# Editing a nanobody against a flavin reductase-like protein

The target is a flavin reductase-like domain-containing protein from Erythrobacteraceae.

Target sequence: MSDHPPAAPAPADALFFRQVMGRFATGVAVVSLAREDGTIGAMTINSLVSVSLDPMLVSWSLQNTSSHCADFLAASRFAISILADDQEALARRYAARGDSAQVVEDFALSPAGLPVIANALGSVECERWAVHPAGDHTLILGQVTALAMGKAERPLTFFSGRFGSLPPIG

Starting nanobody, numbered sequentially rather than by an antibody scheme: QVQLQESGGGLVQAGGSLRLSCAGSGRLSNILMMAWFRQAPGKEREFVSSIFWEGGQTVYRDSVKGRFTIARDNAANAVYLQMNSLKPEDTAVYYCAAIGETPPSAYWGQGTQVTVSS

Co-folded model of the target and the binder:
Amino acid sequence: MSDHPPAAPAPADALFFRQVMGRFATGVAVVSLAREDGTIGAMTINSLVSVSLDPMLVSWSLQNTSSHCADFLAASRFAISILADDQEALARRYAARGDSAQVVEDFALSPAGLPVIANALGSVECERWAVHPAGDHTLILGQVTALAMGKAERPLTFFSGRFGSLPPIG
Amino acid sequence: QVQLQESGGGLVQAGGSLRLSCAGSGRLSNILMMAWFRQAPGKEREFVSSIFWEGGQTVYRDSVKGRFTIARDNAANAVYLQMNSLKPEDTAVYYCAAIGETPPSAYWGQGTQVTVSS
């Protein structure tokens, strides 16, 4: 029991909110799309959630101020690649701000023509199912059209604002 | 179905201004956002600016921030792009897009040419 009174919530305190939410360890994923001219849009996220089995739905959150926002909202299909623990450099590359050109070598094409991160833990291909405004983000739901497992077995993790890996399974 | 028509493009000297308009017909009440994209010859199509229909939050590509202003007119079902301090690198075909919320869908205009001479 603490000898201090409990701290009152501070709804306007975004830093503390991020600190508390950082206690929830996540995987790391890259959301990607193919544009009509064949170029690739990609963003690193940690907001992937399994939503429903029937229909099979996933969700993720898209920051409204991202320069990729309109691209992803306009696209009818996208892929989500769950990253392996040796793919931190990829996670950092696609988390960076700006209009940097994609690195084609990071991707493979699925049979349906969607770019997925090569050698990822696994991937989920989606048709856009719904979009919902959610404050400074837009919540995007995707209906799953294809699933794949990669050969990698250990995930890249994100905890308290830091990339990491799982300890050895023993 | 939604149909979008851009207008207001043209030739302008560097430092000048243009105002693009995008008017939609059909059912626009389900629009989540309207956006401007542009494509220069030999380059990828790139995002320029967007405005969310509810709340009016705006987003700008870094290279146009402070020079371009996006605005909407709910009564006219239209979106505008005021482009000031134009540079030769702003030369492109500008496309309007409307993104629907339910069902999620995207509609594109045919584009309007903007040419900025030095």

Every structure and effect on binding described here comes from computation, not from an experiment.

## I99->L, E101->Y, A106->F

What happens when the binder's CDR3 receives a leucine and two aromatic rings?

Prediction: This mutant is predicted to bind more weakly than the start, which remains the working design. Neither can be placed reliably on the target, so contacts offer no explanation.

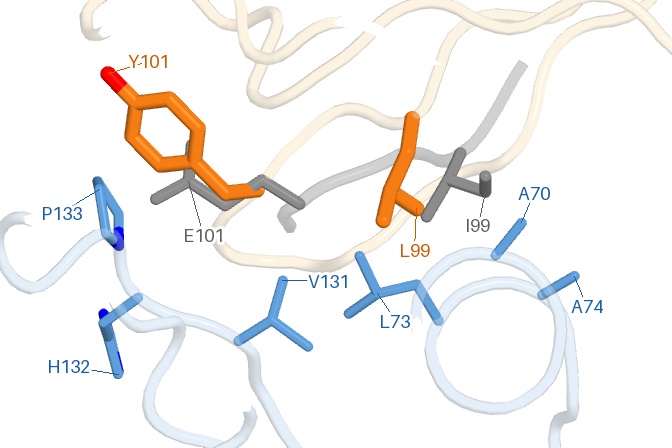
E101->Y and I99->L, with old side chains gray, new ones orange, and target A70, L73, A74, V131 and P133 blue. Throughout, dashed lines are the polar contacts of just the one model drawn; only those that persist from model to model count as bonds in the text.

## I99->Y, G100->W, S105->E

How does CDR3 fare with rings at 99 and 100 and a negative charge at 105?

Prediction: Predicted affinity is lower, and the edits are dropped. Again, no dependable pose shows why.

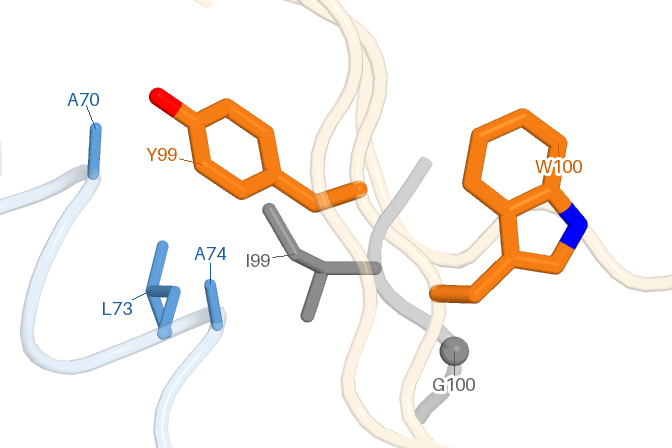
I99->Y and G100->W beside target A70, L73 and A74.

## M33->L, V59->H, P104->T

What comes of leucine in CDR1, histidine in CDR2 and threonine in CDR3?

Prediction: By the model, this mutant is less likely to bind, so the start stays. Its uncertain placement leaves the cause unknown.

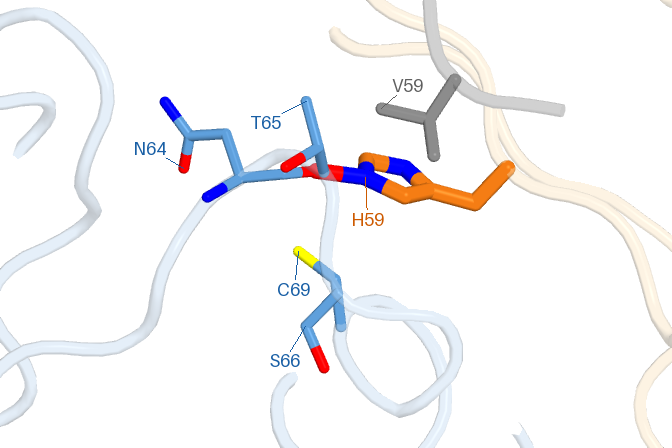
V59->H near target N64, T65, S66 and C69.

## S50->G, E101->Y, S105->A

What if serines shrink in CDR2 and CDR3 while CDR3's glutamate becomes tyrosine?

Prediction: The mutant is predicted to bind more tightly and becomes the working design. A well-defined pose now emerges. Binder Y101 lies against target strand residues V131 and P133, its backbone hydrogen bonding to that of V131. Binder A105 rests on target loop residue S76, while G50 makes no consistent contact.

A ring plausibly suits the nonpolar valine and proline better than a charge does. However, Y101 also appears in the unsuccessful first mutant, and none of these edits can be credited alone.

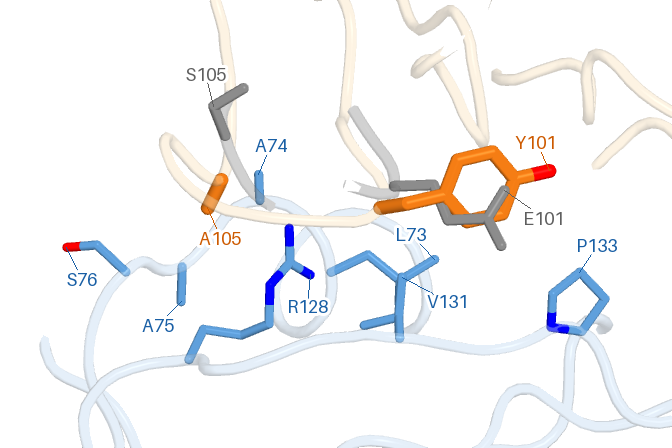
E101->Y and S105->A with target S76, R128, V131 and P133.

## L32->Y

How does tyrosine compare with leucine at this CDR1 position?

Prediction: Predicted affinity is higher, and the edit is kept. Binder L32 touches target L73, on a helix, and V131. Y32 retains both, reaches target P133 and T138, and hydrogen bonds to T138. A ring with a polar tip seems to suit this nonpolar patch edged by threonine. That apparently outweighs losses elsewhere: binder M33 leaves target A70 and L73, and binder F52 leaves target C69.

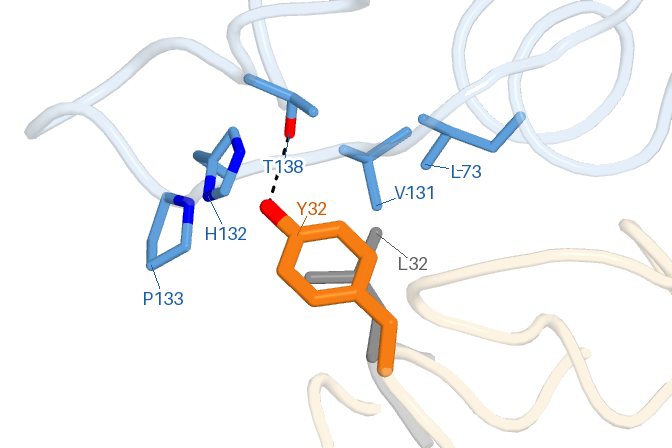
L32->Y among target L73, V131, H132, P133 and T138.

## Q57->V

What does valine do in place of this CDR2 glutamine?

Prediction: The mutant is predicted to bind far worse, so Q57 stays. Neither residue holds a lasting contact with the target here, leaving the drop unexplained.

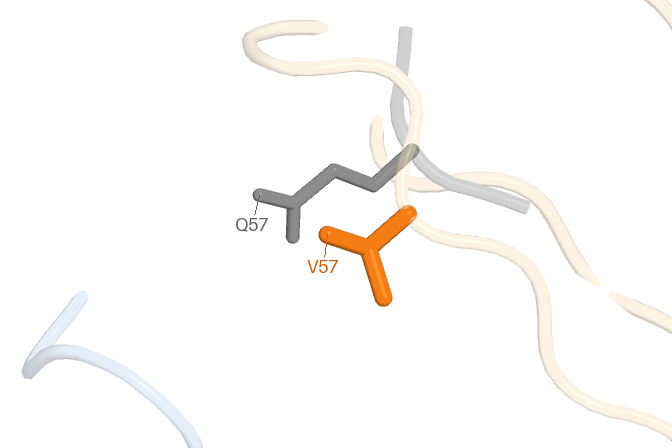
Q57->V, with no target residue close enough to draw.

## A105->T

What follows when this CDR3 alanine becomes threonine?

Prediction: Binding is much less likely, by the model, and the edit is discarded. Binder A105 sits against target S76, whereas the mutant has no reliable placement. A branched side chain may be hard to fit beside this loop.

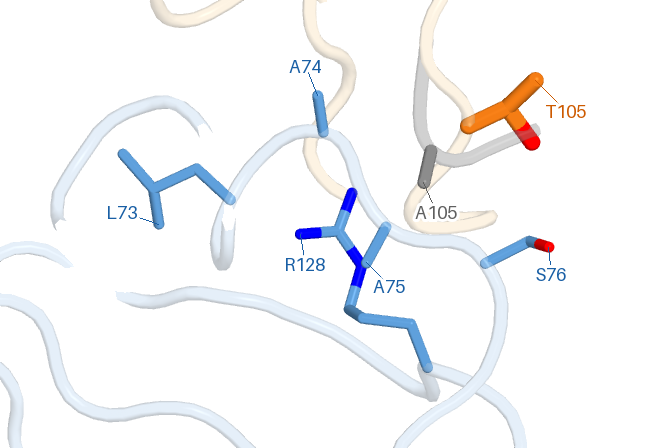
A105->T laid onto the earlier design's pose, near target A74, A75, S76 and R128.

## L28->M

Does exchanging this CDR1 leucine for methionine matter?

Prediction: The mutant is predicted to bind better, and M28 joins the working design. Neither side chain consistently meets the target, so the contacts do not explain the gain.

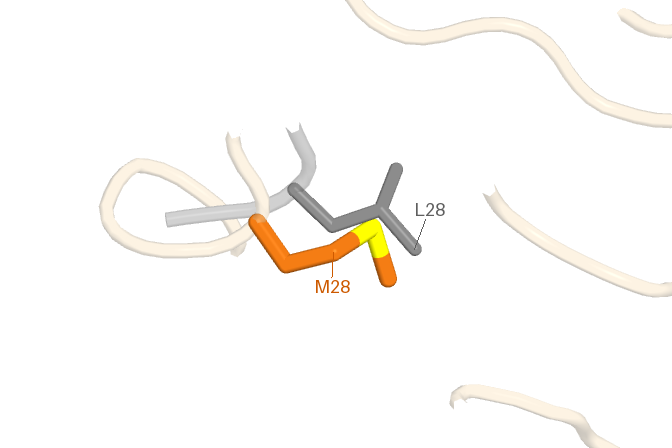
L28->M, with no target residue within drawing range.

## F52->Y

What is the effect of adding a hydroxyl to this CDR2 ring?

Prediction: Predicted affinity is far lower, and F52 is retained. The binder's phenylalanine leans on target loop residue N64; with tyrosine, the pose becomes uncertain. The hydroxyl may lack room or a hydrogen-bonding partner.

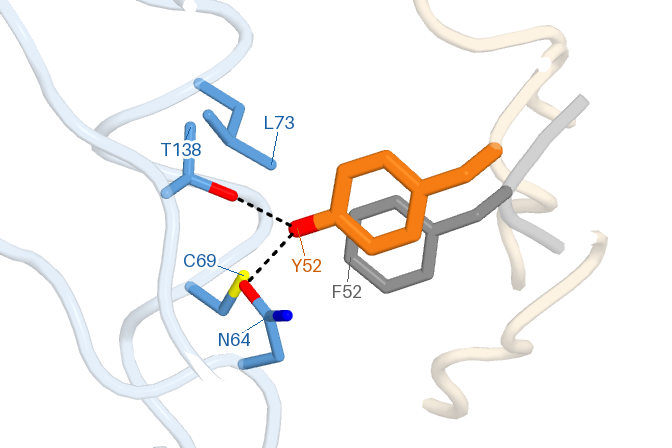
F52->Y beside target N64, C69, L73 and T138.

## F52->W, T102->D, P103->A

How does tryptophan in CDR2 fare alongside aspartate and alanine in CDR3?

Prediction: This mutant is predicted to bind much more weakly and is set aside. Binder W52 keeps the contact with target N64 and adds C69. Binder T102 grazes target R128, W129 and A130, but D102 grazes only W129. Where binder P103 brushes R128 and W129, A103 forms a backbone hydrogen bond with R128, and binder P104 gains contact with target E127.

These new contacts do not account for the loss. Removing proline's rigidity or adding charge or bulk could each be costly, but no edit is isolated.

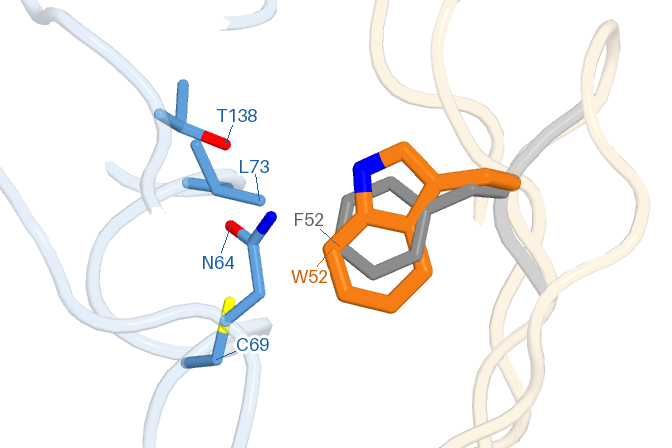
F52->W with target N64, C69, L73 and T138.

## Y32->Q, Q57->H, T102->Q

What results from glutamines in CDR1 and CDR3 and histidine in CDR2?

Prediction: The model makes this mutant far less likely to bind, and the working design stands. No trustworthy pose remains. Beforehand, binder Q57 only skims target N64 and T65, and binder T102 is similarly peripheral, whereas Y32 spans helix and strand residues. Losing that ring is a plausible cause, though Q57->V warns that even a position without firm contacts can matter.

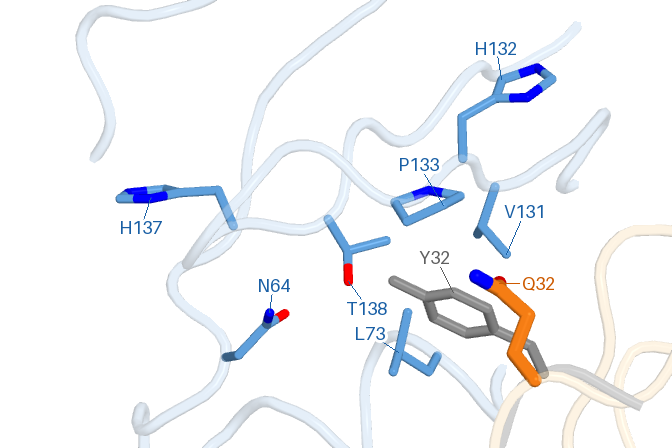
Y32->Q laid onto the earlier design's pose, among target L73, V131, P133 and T138.

## A106->I

What happens with a larger nonpolar side chain at this CDR3 position?

Prediction: Much weaker binding is predicted, so A106 stays. Its methyl group meets target helix residue A74, while the isoleucine mutant cannot be positioned with confidence. Two facing alanines allow a close approach, which extra bulk probably obstructs.

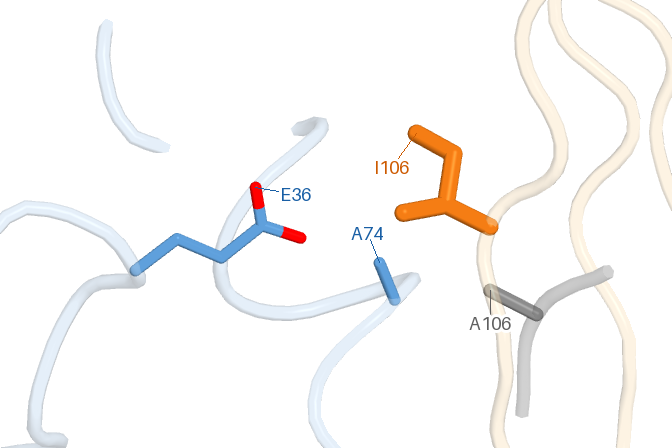
A106->I near target E36 and A74.

## A105->F

How does a ring compare with alanine at CDR3 position 105?

Prediction: The mutant is predicted to bind far worse and is not carried forward. In the current working design, A105 lightly touches target L73 through S76, and R128. F105 presses against S76 and R128. Elsewhere, binder F52 gains target L73, binder V59 gains target T65, and binder Q57 hydrogen bonds to target N64.

However, the backbone hydrogen bond between binder Y101 and target V131 disappears. The ring may shift the binder enough to break it. Together with A105->T, this suggests that position 105 should stay small.

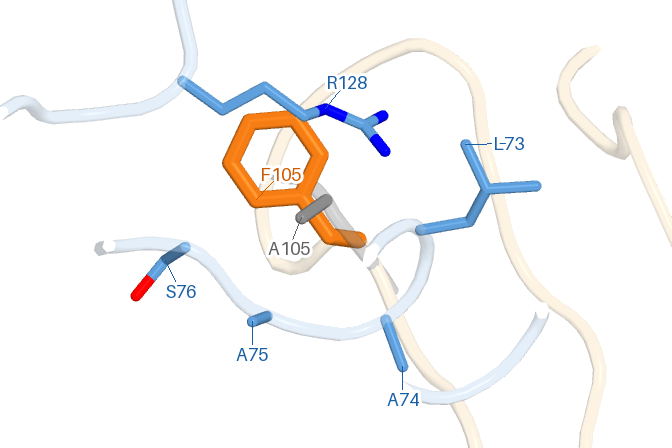
A105->F beside target L73, A74, A75, S76 and R128.

## Y32->F

What if this CDR1 ring has no hydroxyl?

Prediction: Predicted affinity is lower, and Y32 remains. Binder F32 still contacts target L73, V131, P133 and T138, and adds H132, but the hydrogen bond to T138 is gone. Since the packing survives, that bond probably explains tyrosine's advantage.

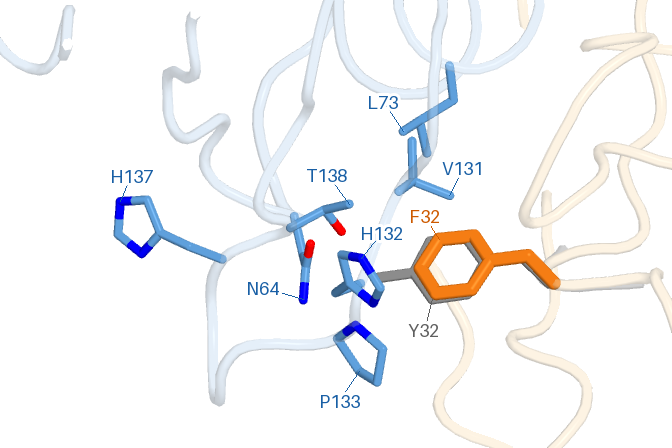
Y32->F among target L73, V131, H132, P133 and T138.

## Y32->L

What does restoring the original CDR1 leucine do?

Prediction: This mutant is predicted to bind much more weakly, so the working design keeps Y32. Binder L32 touches target L73, V131 and P133 but loses both packing and hydrogen bonding with T138, while binder Y101 picks up P133. The drop exceeds that for phenylalanine, suggesting that the ring contributes as well as the hydroxyl.

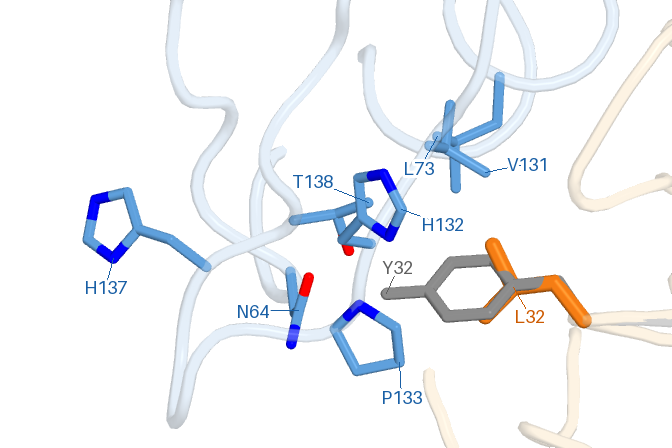
Y32->L with target L73, V131, P133 and T138.

## Y101->F

How does phenylalanine compare with tyrosine in CDR3?

Prediction: Binding becomes far less likely, by the model, and Y101 is kept. It packs against target V131 and pairs with its backbone, whereas the mutant lacks a settled pose. Phenylalanine could in principle do both, so these contacts do not reveal why the hydroxyl matters.

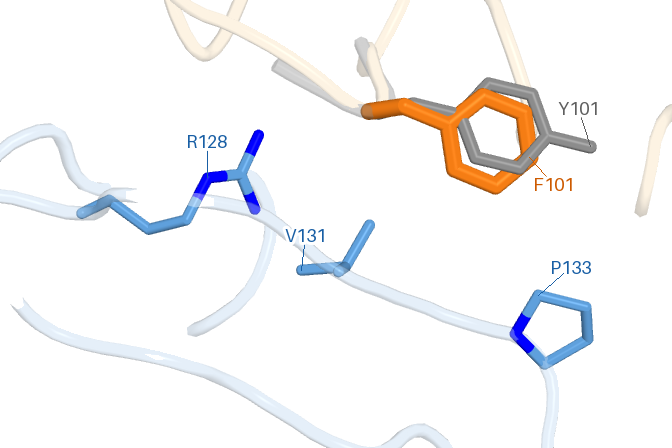
Y101->F laid onto the earlier design's pose, near target R128, V131 and P133.

## L28->M, L32->Y, S50->G, E101->Y and S105->A together

The best design overall carries these five edits and is predicted to bind far more tightly than the start, with a confidently modelled interface.

Final sequence: QVQLQESGGGLVQAGGSLRLSCAGSGRMSNIYMMAWFRQAPGKEREFVSGIFWEGGQTVYRDSVKGRFTIARDNAANAVYLQMNSLKPEDTAVYYCAAIGYTPPAAYWGQGTQVTVSS

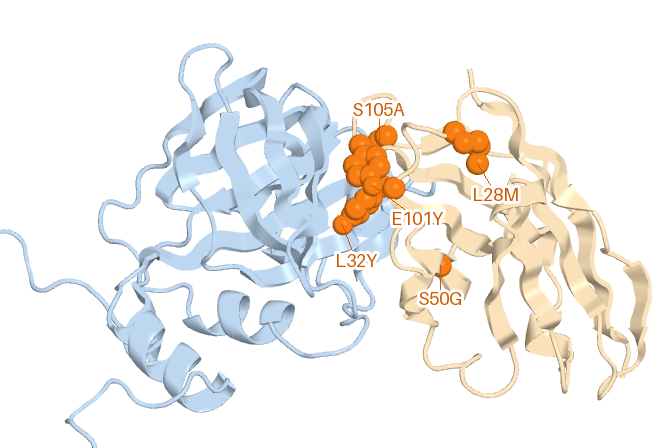
The whole final complex, target pale blue and binder pale orange, with side chains that differ from the start as orange spheres.

The predictions favor tyrosines at binder positions 32 and 101, facing the target's strands. Y32 covers target L73, V131 and P133 and hydrogen bonds to T138, while Y101 pairs with the backbone of V131. Phenylalanine is a poorer choice at both.

The target's helix meets nonpolar binder residues: framework F37 and F47 on A70, I99 on L73 and A74, and A106 on A74. Binder G100 adds a backbone hydrogen bond with target R128. Framework E44 and R45 form salt bridges with target R35 and E36, respectively. E44 also hydrogen bonds with target T39 and, through backbone, with D37, despite that aspartate's like charge. No mutant tests these framework contacts.

The predictions also favor alanine at binder 105 and 106, phenylalanine at 52 against target N64, and, for unclear reasons, M28 and Q57. They argue against enlarging 52, 105 or 106, removing either key tyrosine's hydroxyl, or accepting extra packing at the expense of the backbone pairing with target V131.